# A nanobody against a HIT family protein

## The starting interface

The starting design is a nanobody (VHH) of 116 residues, modelled with all three CDRs against a HIT family protein from Pseudomonadota. The structures and binding effects described here are all computed, not measured.

Target: MFTLHPQLANDCAVVGDYPICRVLLNKQFSQFPWLILVPKRTALRDLTDMPEQDYLPVMEEVRAAHDGLRDLTGADKMNMGAIGNMVPQLHIHLIARFKDDACWPKPVWGNAEAIPYDADALVKMVETLRETLDVTLVSE

Starting binder: QVQLVESGGGLVRTGGSLRLSCAASGSSVEIAVAKWYRQAPGLQREWIATIYSPGRIIYASSVEGRFTGSRENEETVYLYLNNLEPEDTAVYYCEVFIASEKQFYWGQGTQVTVSS

The two are predicted to dock like this:
């Protein structure tokens, strides 16, 4: 049974689901619109732990979220990565970057302080992401 | 400080046309996604169109074919209202994501009144 890692559940708002990935919004860094995609499979740590048949479908979901976030935000550049040193559950970051953002051209990790969304801003961003990414709502 | 102003509303006869404008002003303002809504008295706010950056546009089925969105530049988007009917009478709002602010803003709206 798929279970989202507690740290991801704590730090993120659930945007919705693609067939394979759960889409999250990092709610701790409002200055970088920041999605996290988590393949809904058990025991995945690194990319190559994925079942072979999932690679292409997951990359199509990543592309859809990448393009949707770019189009929504008008980002100058998109960053993508999978790190996982602290949260070992496989998760893929998609981050909207702007030439005027807090740490351009450096990666955001280790180079910016958290500025969490306020409640109204979070609701609006999640609503717009759901519309843009055409995800299925997660019941609960 | 970002300011967002809708304009171009007014009184028009059935079958007429209007062009609504949504203009952002402030330091280093750039509109990314823009969304148009309308609200008639006593009704829920209705989404009508979304204009993405770099310009993909989607419409609610109730207005598709009659309303057209466009982007003038990084600071201004339009909504062209054609073949207006009395049922289109409402206050029209735009809501925009401002790239430099990474936030949504919306204005006070502009009144459209369609007479028979």
């Amino acid at each position: 049974m798929f279970t989202l890692h507690p740290q991801l559940a704590n730090d993120c708002a659930v945007v919705g689901d693609y067939p394979i990935c759960r889409v999250l919004l990092n709610k701790q860094f409002s200055q970088f619109p920041w999605l996290i995609l988590v393949p809904k499979r058990t025991a995945l740590r690194d990319l190559t732990d994925m079942p072979e048949q999932d690679y292409l479908p997951v990359m199509e979901e990543v592309r859809a979220a990448h393009d949707g976030l770019r189009d929504l935000t008008g980002a100058d550049k998109m960053n993508m990565g999978a790190i996982g040193n602290m949260v070992p559950q496989l998760h893929i970051h998609l981050i909207a970057r702007f030439k005027d953002d807090a740490c351009w051209p450096k990666p955001v990790w280790g180079n910016a302080e958290a500025i969490p969304y306020d409640a109204d801003a979070l609701v609006k961003m999640v609503e717009t992401l759901r519309e843009t990414l055409d995800v299925t709502l997660v019941s609960e | 400080q970002v300011q967002l102003v809708e304009s171009g509303g007014g009184l028009v006869r059935t079958g007429g046309s209007l062009r609504l404008s949504c203009a952002a002003s402030g330091s280093s303002v750039e509109i990314a996604v823009a969304k148009w809504y309308r609200q008639a008295p006593g009704l829920q706010r209705e989404w009508i169109a979304t204009i993405y950056s770099p310009g993909r546009i989607i419409y609610a089925s109730s207005v598709e074919g009659r309303f057209t969105g466009s982007r003038e530049n990084e600071e201004t988007v339009y909504l062209y209202l054609n073949n207006l009917e009395p049922e289109d009478t409402a206050v029209y709002y735009c809501e925009v994501f401002i790239a430099s602010e990474k936030q949504f803003y919306w204005g006070q709206g502009t009144q459209v009144t369609v007479s028979s």

Numbering is sequential along each chain, without an antibody scheme. Binder Val33 and Ser53 form backbone hydrogen bonds with target Leu72 and Asp71 at the end of one helix, where binder Ala32 rests on Thr73. Binder Lys35, Glu95 and Phe104 face a second target helix, spanning Lys124 to Thr132, while binder Tyr52 and Phe97 touch both helices. Binder Lys102 reaches the target loop carrying Phe98 and Asp100.

Each trial mutates the reference, the best design up to that point, and is compared with it.

## The CDRs across the target surface

With p.Ser53Met/p.Phe97Leu/p.Ser100Asp/p.Phe104Tyr, the binder's predicted hold on the target loosens. The pose changes, and binder positions 97 and 104 lose their packing against the helices. Met53 now lies on target Leu72, Met125 and Thr128, while the binder's new Asp100 meets the like charge of target Glu131. No single mutation can be blamed, and the starting design remains the reference.

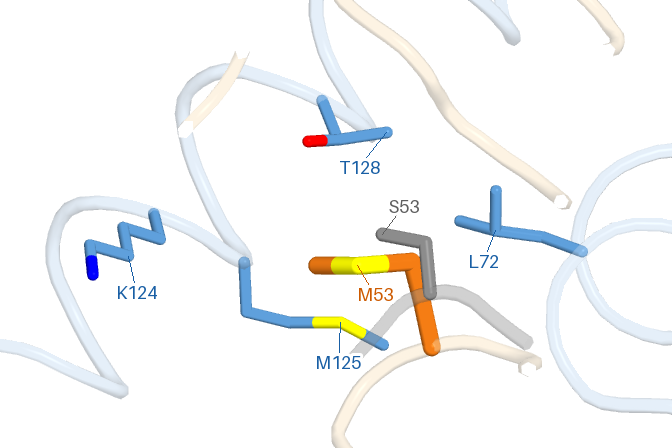
p.Ser53Met near target Leu72, Met125 and Thr128, with the old binder laid onto the new pose; the old side chain is gray, the new one orange and target residues blue. Each close-up shows one of several predicted models, with close polar atoms joined by dashes; only those that persist from model to model count as bonds in the text.

The p.Glu30Arg variant shows improved predicted binding. In CDR1, glutamate makes no lasting contact, whereas the longer arginine donates a hydrogen bond to the backbone of target Gly74. A positive charge probably also suits the nearby target Asp76. This variant becomes the reference.

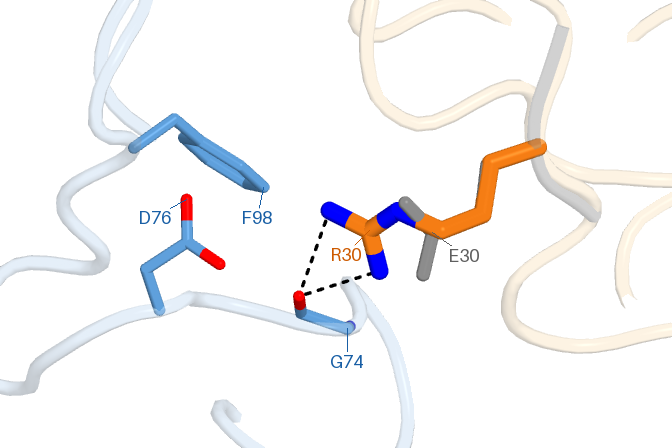
p.Glu30Arg with target Gly74, Asp76 and Phe98.

Set against this reference, p.Tyr52Phe is predicted to bind far more weakly. The CDR2 ring still packs against target Asp71 and Thr132, but its hydrogen bond to Thr132 is gone. Since only a hydroxyl is removed, that bond appears to matter greatly, and tyrosine stays.

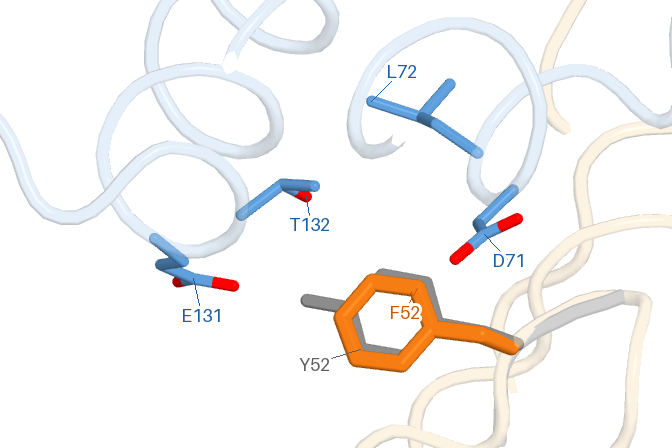
p.Tyr52Phe with target Asp71, Leu72, Glu131 and Thr132.

The combination p.Ser53Ala/p.Phe97Tyr/p.Ala99Ser/p.Lys102Arg yields a binder expected to grip more firmly. Ala53 keeps the backbone bond to target Asp71 and adds packing there, while Tyr97 adds target Leu72 to its contacts with Thr73 and Met125. Ser99 gains a hydrogen bond to the backbone of target Thr73. Arg102 gains one to the backbone of target Gln31 and preserves the salt bridge with Asp100. The credit cannot be divided, and all four mutations enter the reference.

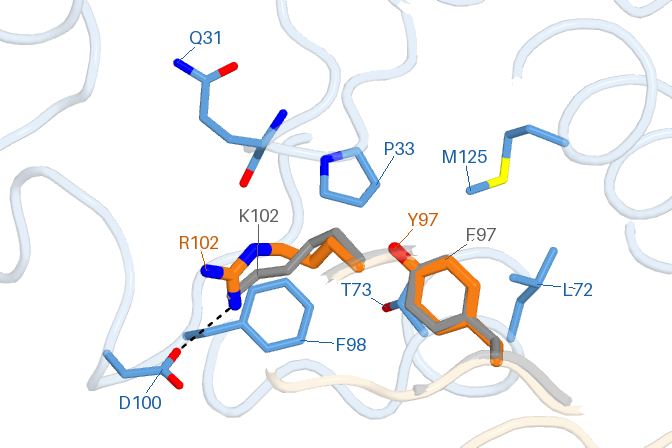
p.Lys102Arg and p.Phe97Tyr with target Gln31, Pro33, Leu72, Thr73, Asp100 and Met125.

In this binder, p.Tyr52Leu/p.Arg56Ser/p.Glu95Lys/p.Ser99Tyr greatly reduces predicted binding. No reliable pose emerges, so only the old contacts offer clues. Leucine cannot reproduce the hydrogen bond from binder Tyr52 to target Thr132, and lysine replaces the acidic partner of target Lys124 with a like charge. The Ser99 bond to target Thr73 may also suffer, whereas Arg56 had only grazed the target. The set is discarded.

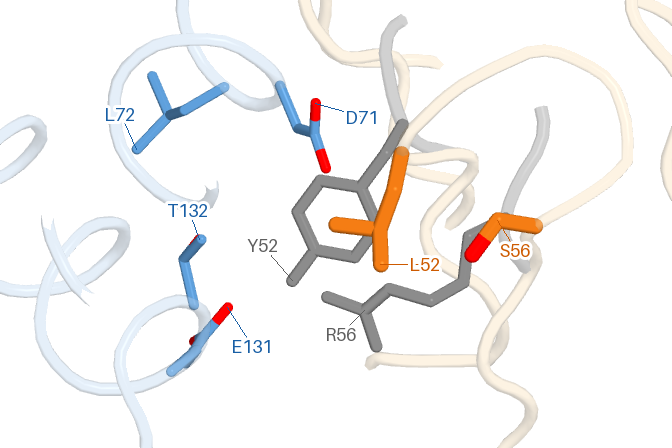
p.Tyr52Leu and p.Arg56Ser near target Asp71, Glu131 and Thr132, with the variant laid onto the earlier design's pose.

## CDR1 and CDR3 against the helices and loops

With p.Ala32Gly, the modelled hold is essentially unchanged. Packing on target Thr73 gives way to glancing contact with Leu72, Thr73 and Gly74. The methyl group seems to contribute little, although alanine is retained.

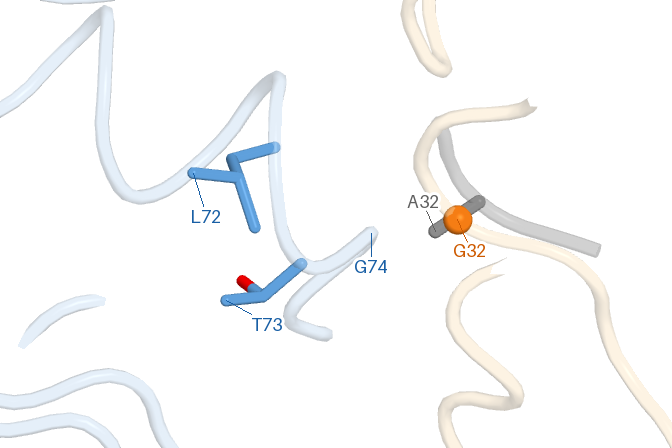
p.Ala32Gly with target Leu72, Thr73 and Gly74.

The p.Phe104Leu variant shows sharply reduced predicted binding. Leucine still touches target Lys124 and Met125 but no longer reaches Thr128. Elsewhere, binder Tyr52 loses its hydrogen bond to Thr132, and binder Glu95 loses its packing and salt bridge with Lys124. The broad ring, which is kept, may therefore seat the binder along this whole helix.

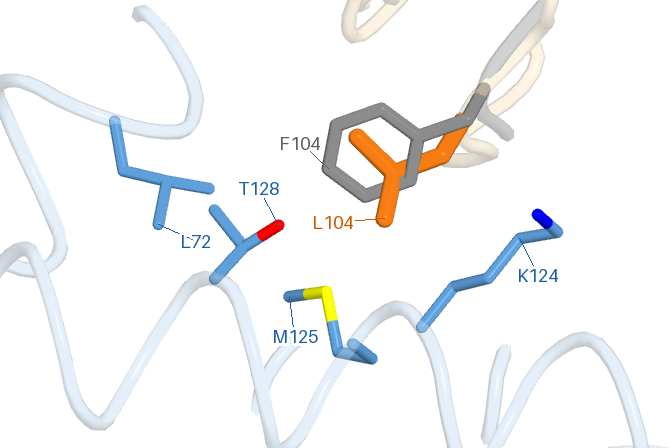
p.Phe104Leu with target Leu72, Lys124, Met125 and Thr128.

Relative to the reference, p.Arg102Leu is computed to be weaker. Leucine packs against target Gln31, Pro33 and Phe98, but supplies neither the salt bridge to Asp100 nor the hydrogen bond to the Gln31 backbone. Nonpolar contact apparently cannot replace these interactions, and arginine remains.

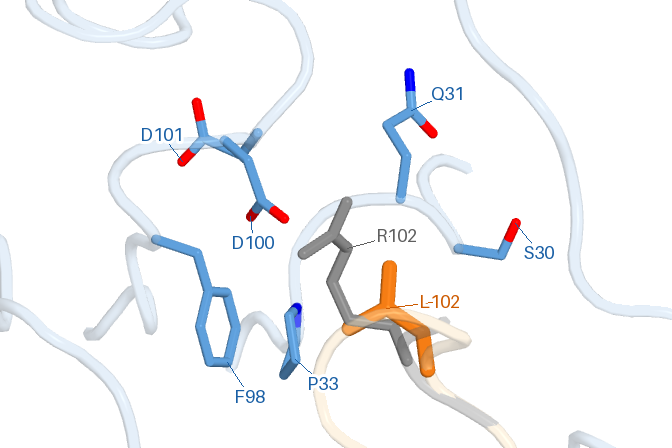
p.Arg102Leu with target Gln31, Pro33, Phe98 and Asp100.

The mutation p.Lys35Asp yields a binder predicted to grip far less firmly. Although close to the like charge of target Lys124, the lysine forms a hydrogen bond with Thr128 and a salt bridge with Glu131. The short aspartate makes no stable contact and may be repelled by Glu131. Binder Tyr52 also loses its bond to Thr132, and binder Arg102 its packing on Gln31. The mutation is dropped.

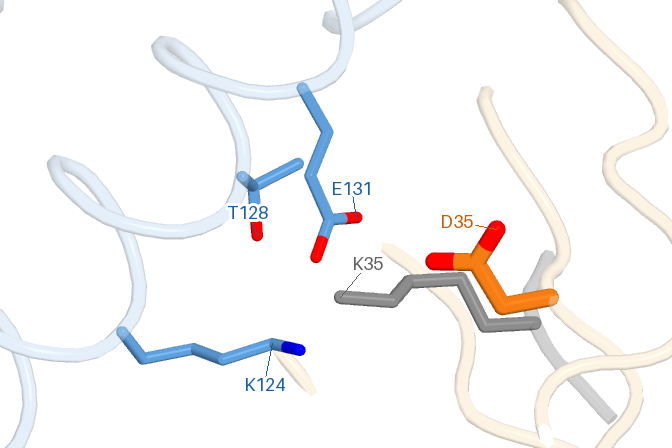
p.Lys35Asp with target Lys124, Thr128 and Glu131.

In the reference, p.Tyr97Asn severely reduces expected binding. Tyrosine spans target Leu72, Thr73 and Met125, whereas the small, polar asparagine only brushes Met125, probably leaving a gap between the helices. A new salt bridge from binder Arg56 to target Asp71 does not compensate, so tyrosine stays.

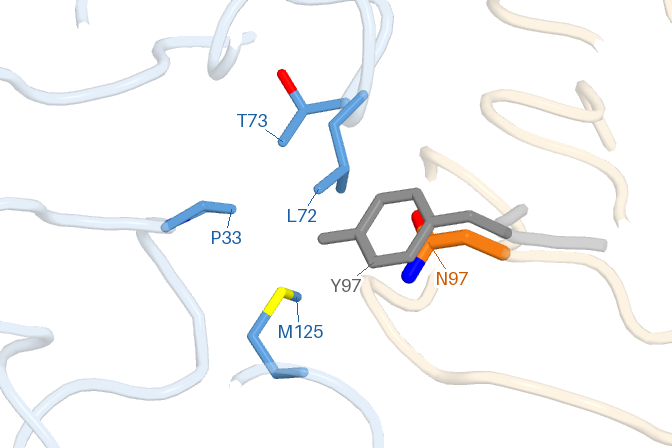
p.Tyr97Asn with target Pro33, Leu72, Thr73 and Met125.

With p.Ala32Gly/p.Val33Ala/p.Pro54Ser/p.Ser99Thr, the predicted hold stays about the same. Gly32 again touches only lightly. Ala33 preserves the backbone bond and packing with target Leu72, and Thr99 preserves the contacts with target Thr73 and Phe98. Ser54 exchanges packing for hydrogen bonds to target Asp71, which also gains a salt bridge from binder Arg56. Gains and losses may cancel, and the reference stands.

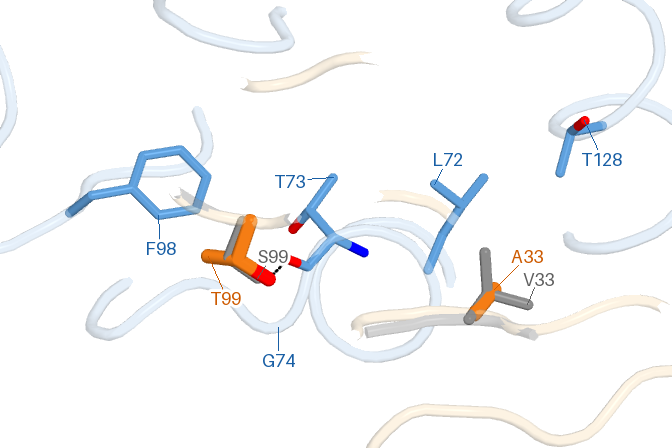
p.Ser99Thr and p.Val33Ala with target Leu72, Thr73 and Phe98.

The p.Tyr52His/p.Ser99Asp/p.Ser100Glu/p.Arg102Phe variant shows much poorer predicted binding. Its position on the target is uncertain. The set removes the Tyr52 hydroxyl and the Arg102 charge, and it adds acidic residues to a CDR3 that had faced target Asp100. Any of these changes could contribute, and none is adopted.

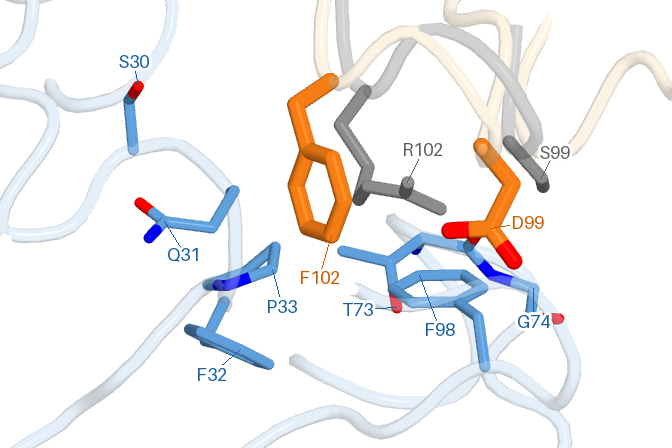
p.Arg102Phe and p.Ser99Asp near target Gln31, Pro33, Thr73 and Phe98, with the variant laid onto the earlier design's pose.

Compared with the reference, p.Phe104Pro is far weaker in the model. Packing on target Lys124, Met125 and Thr128 disappears, and the binder takes a different pose. As with leucine, loss of the aromatic surface is a likely cause, and proline may also distort CDR3. Phenylalanine is retained.

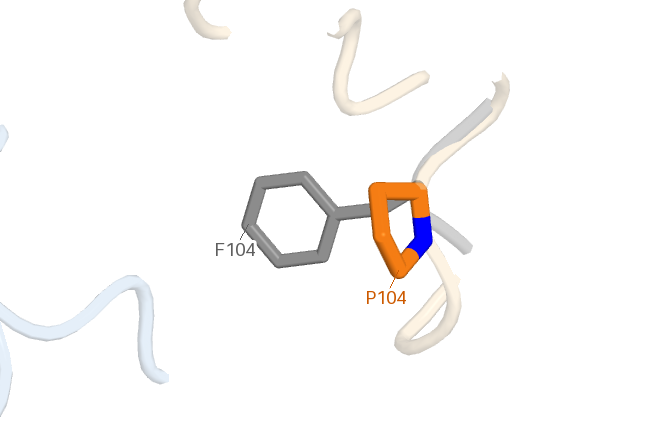
p.Phe104Pro, with the old binder laid onto the new pose and no target residue close enough to draw.

## The surroundings of target Asp71 and the CDR3 face

The mutation p.Pro54Asn yields a binder expected to grip about as firmly as the reference. Like proline, asparagine packs against target Asp71, and it adds a hydrogen bond. That bond brings no evident advantage, and the mutation is not kept.

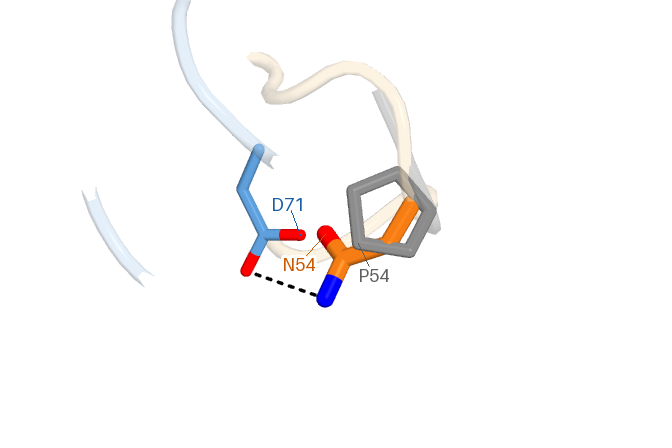
p.Pro54Asn with target Asp71.

In the same reference, p.Pro54Ser boosts predicted binding. In place of proline's packing, serine bonds to target Asp71 through both its backbone and its side chain. Binder Ala53 adds a backbone hydrogen bond to Asp71, Arg56 forms a salt bridge with it, and framework Tyr37 bonds to target Lys124.

Asparagine also frees the backbone NH without improving the prediction, so the small hydroxyl side chain probably fits this network better. The other mutations in the earlier Ser54 combination may have offset its benefit. This variant becomes the reference.

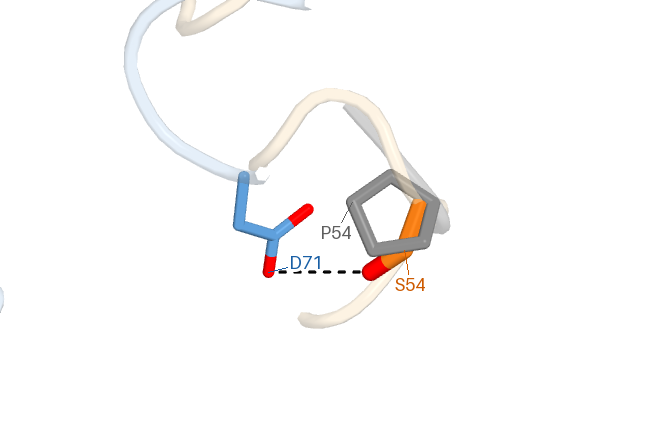
p.Pro54Ser with target Asp71.

With p.Ala53Pro/p.Ser100Arg/p.Arg102Gln/p.Phe104Val, the computed hold loosens greatly. The complex cannot be modelled reliably. Proline lacks the backbone NH that binder position 53 could donate to target Asp71, glutamine cannot form the salt bridge to target Asp100, and valine offers the helix less surface. These plausible costs cannot be separated from the effect of Arg100, and the set is discarded.

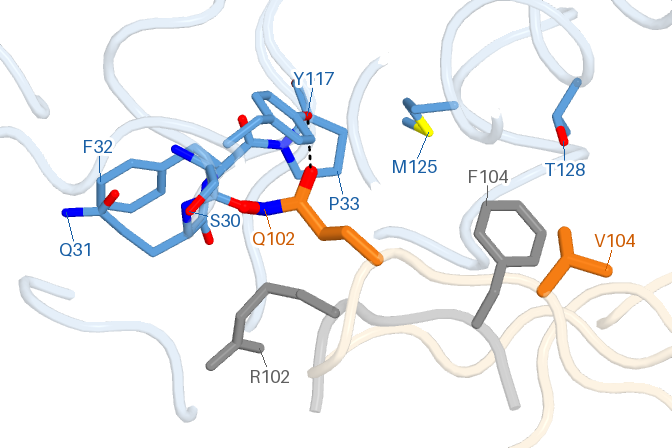
p.Arg102Gln and p.Phe104Val with target Gln31, Pro33, Met125 and Thr128.

The p.Ala53Asn variant shows essentially unchanged predicted binding. Its backbone bonds and packing with target Asp71 persist, and added contact with target Gly74 makes little difference. The position seems to act mainly through its backbone, and alanine stays.

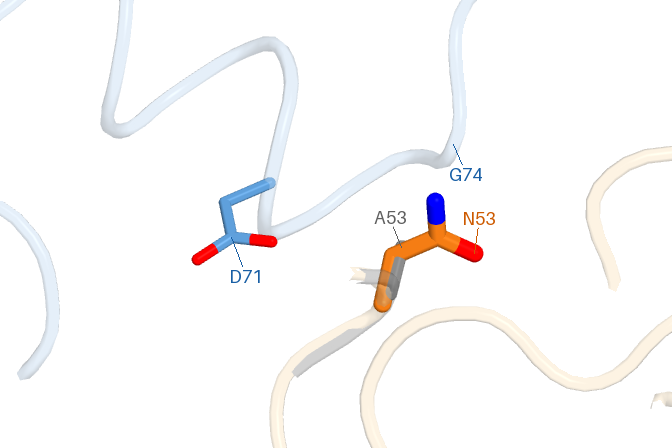
p.Ala53Asn with target Asp71 and Gly74.

## The resulting interface

The best design carries p.Glu30Arg/p.Ser53Ala/p.Pro54Ser/p.Phe97Tyr/p.Ala99Ser/p.Lys102Arg. It is predicted to bind far better than the starting design, and its interface is modelled with confidence.

Final binder: QVQLVESGGGLVRTGGSLRLSCAASGSSVRIAVAKWYRQAPGLQREWIATIYASGRIIYASSVEGRFTGSRENEETVYLYLNNLEPEDTAVYYCEVYISSERQFYWGQGTQVTVSS

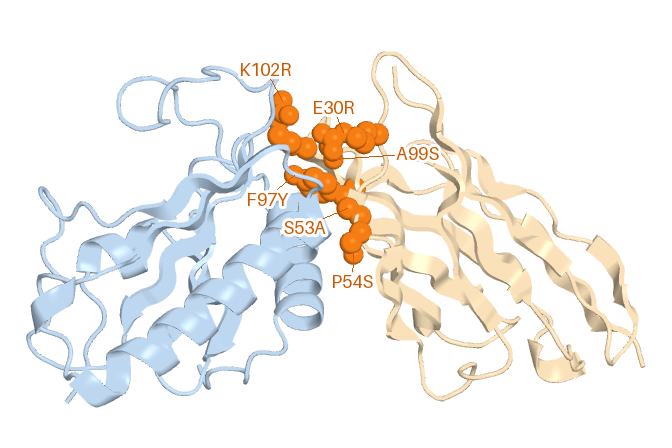
The final complex, with the target pale blue, the binder pale orange and side chains that differ from the start as orange spheres.

The predictions favor an aromatic core in the binder: Tyr97 against target Thr73 and Met125, Phe104 along the second helix, and Tyr52 with its hydroxyl on Thr132. Around this core they favor complementary charges, pairing binder Arg30 with target Asp76, Lys35 with Glu131, Arg102 with Asp100 and, on less direct evidence, Glu95 with Lys124.

Target Asp71 is best served by the backbone at binder position 53 and a serine at 54, supported by Arg56. Binder positions 32 and 53 tolerate some variation, as 33 and 99 may. The predictions argue against shrinking the aromatic residues, removing the Tyr52 hydroxyl, reversing the charge at 35 or placing a nonpolar side chain at 102.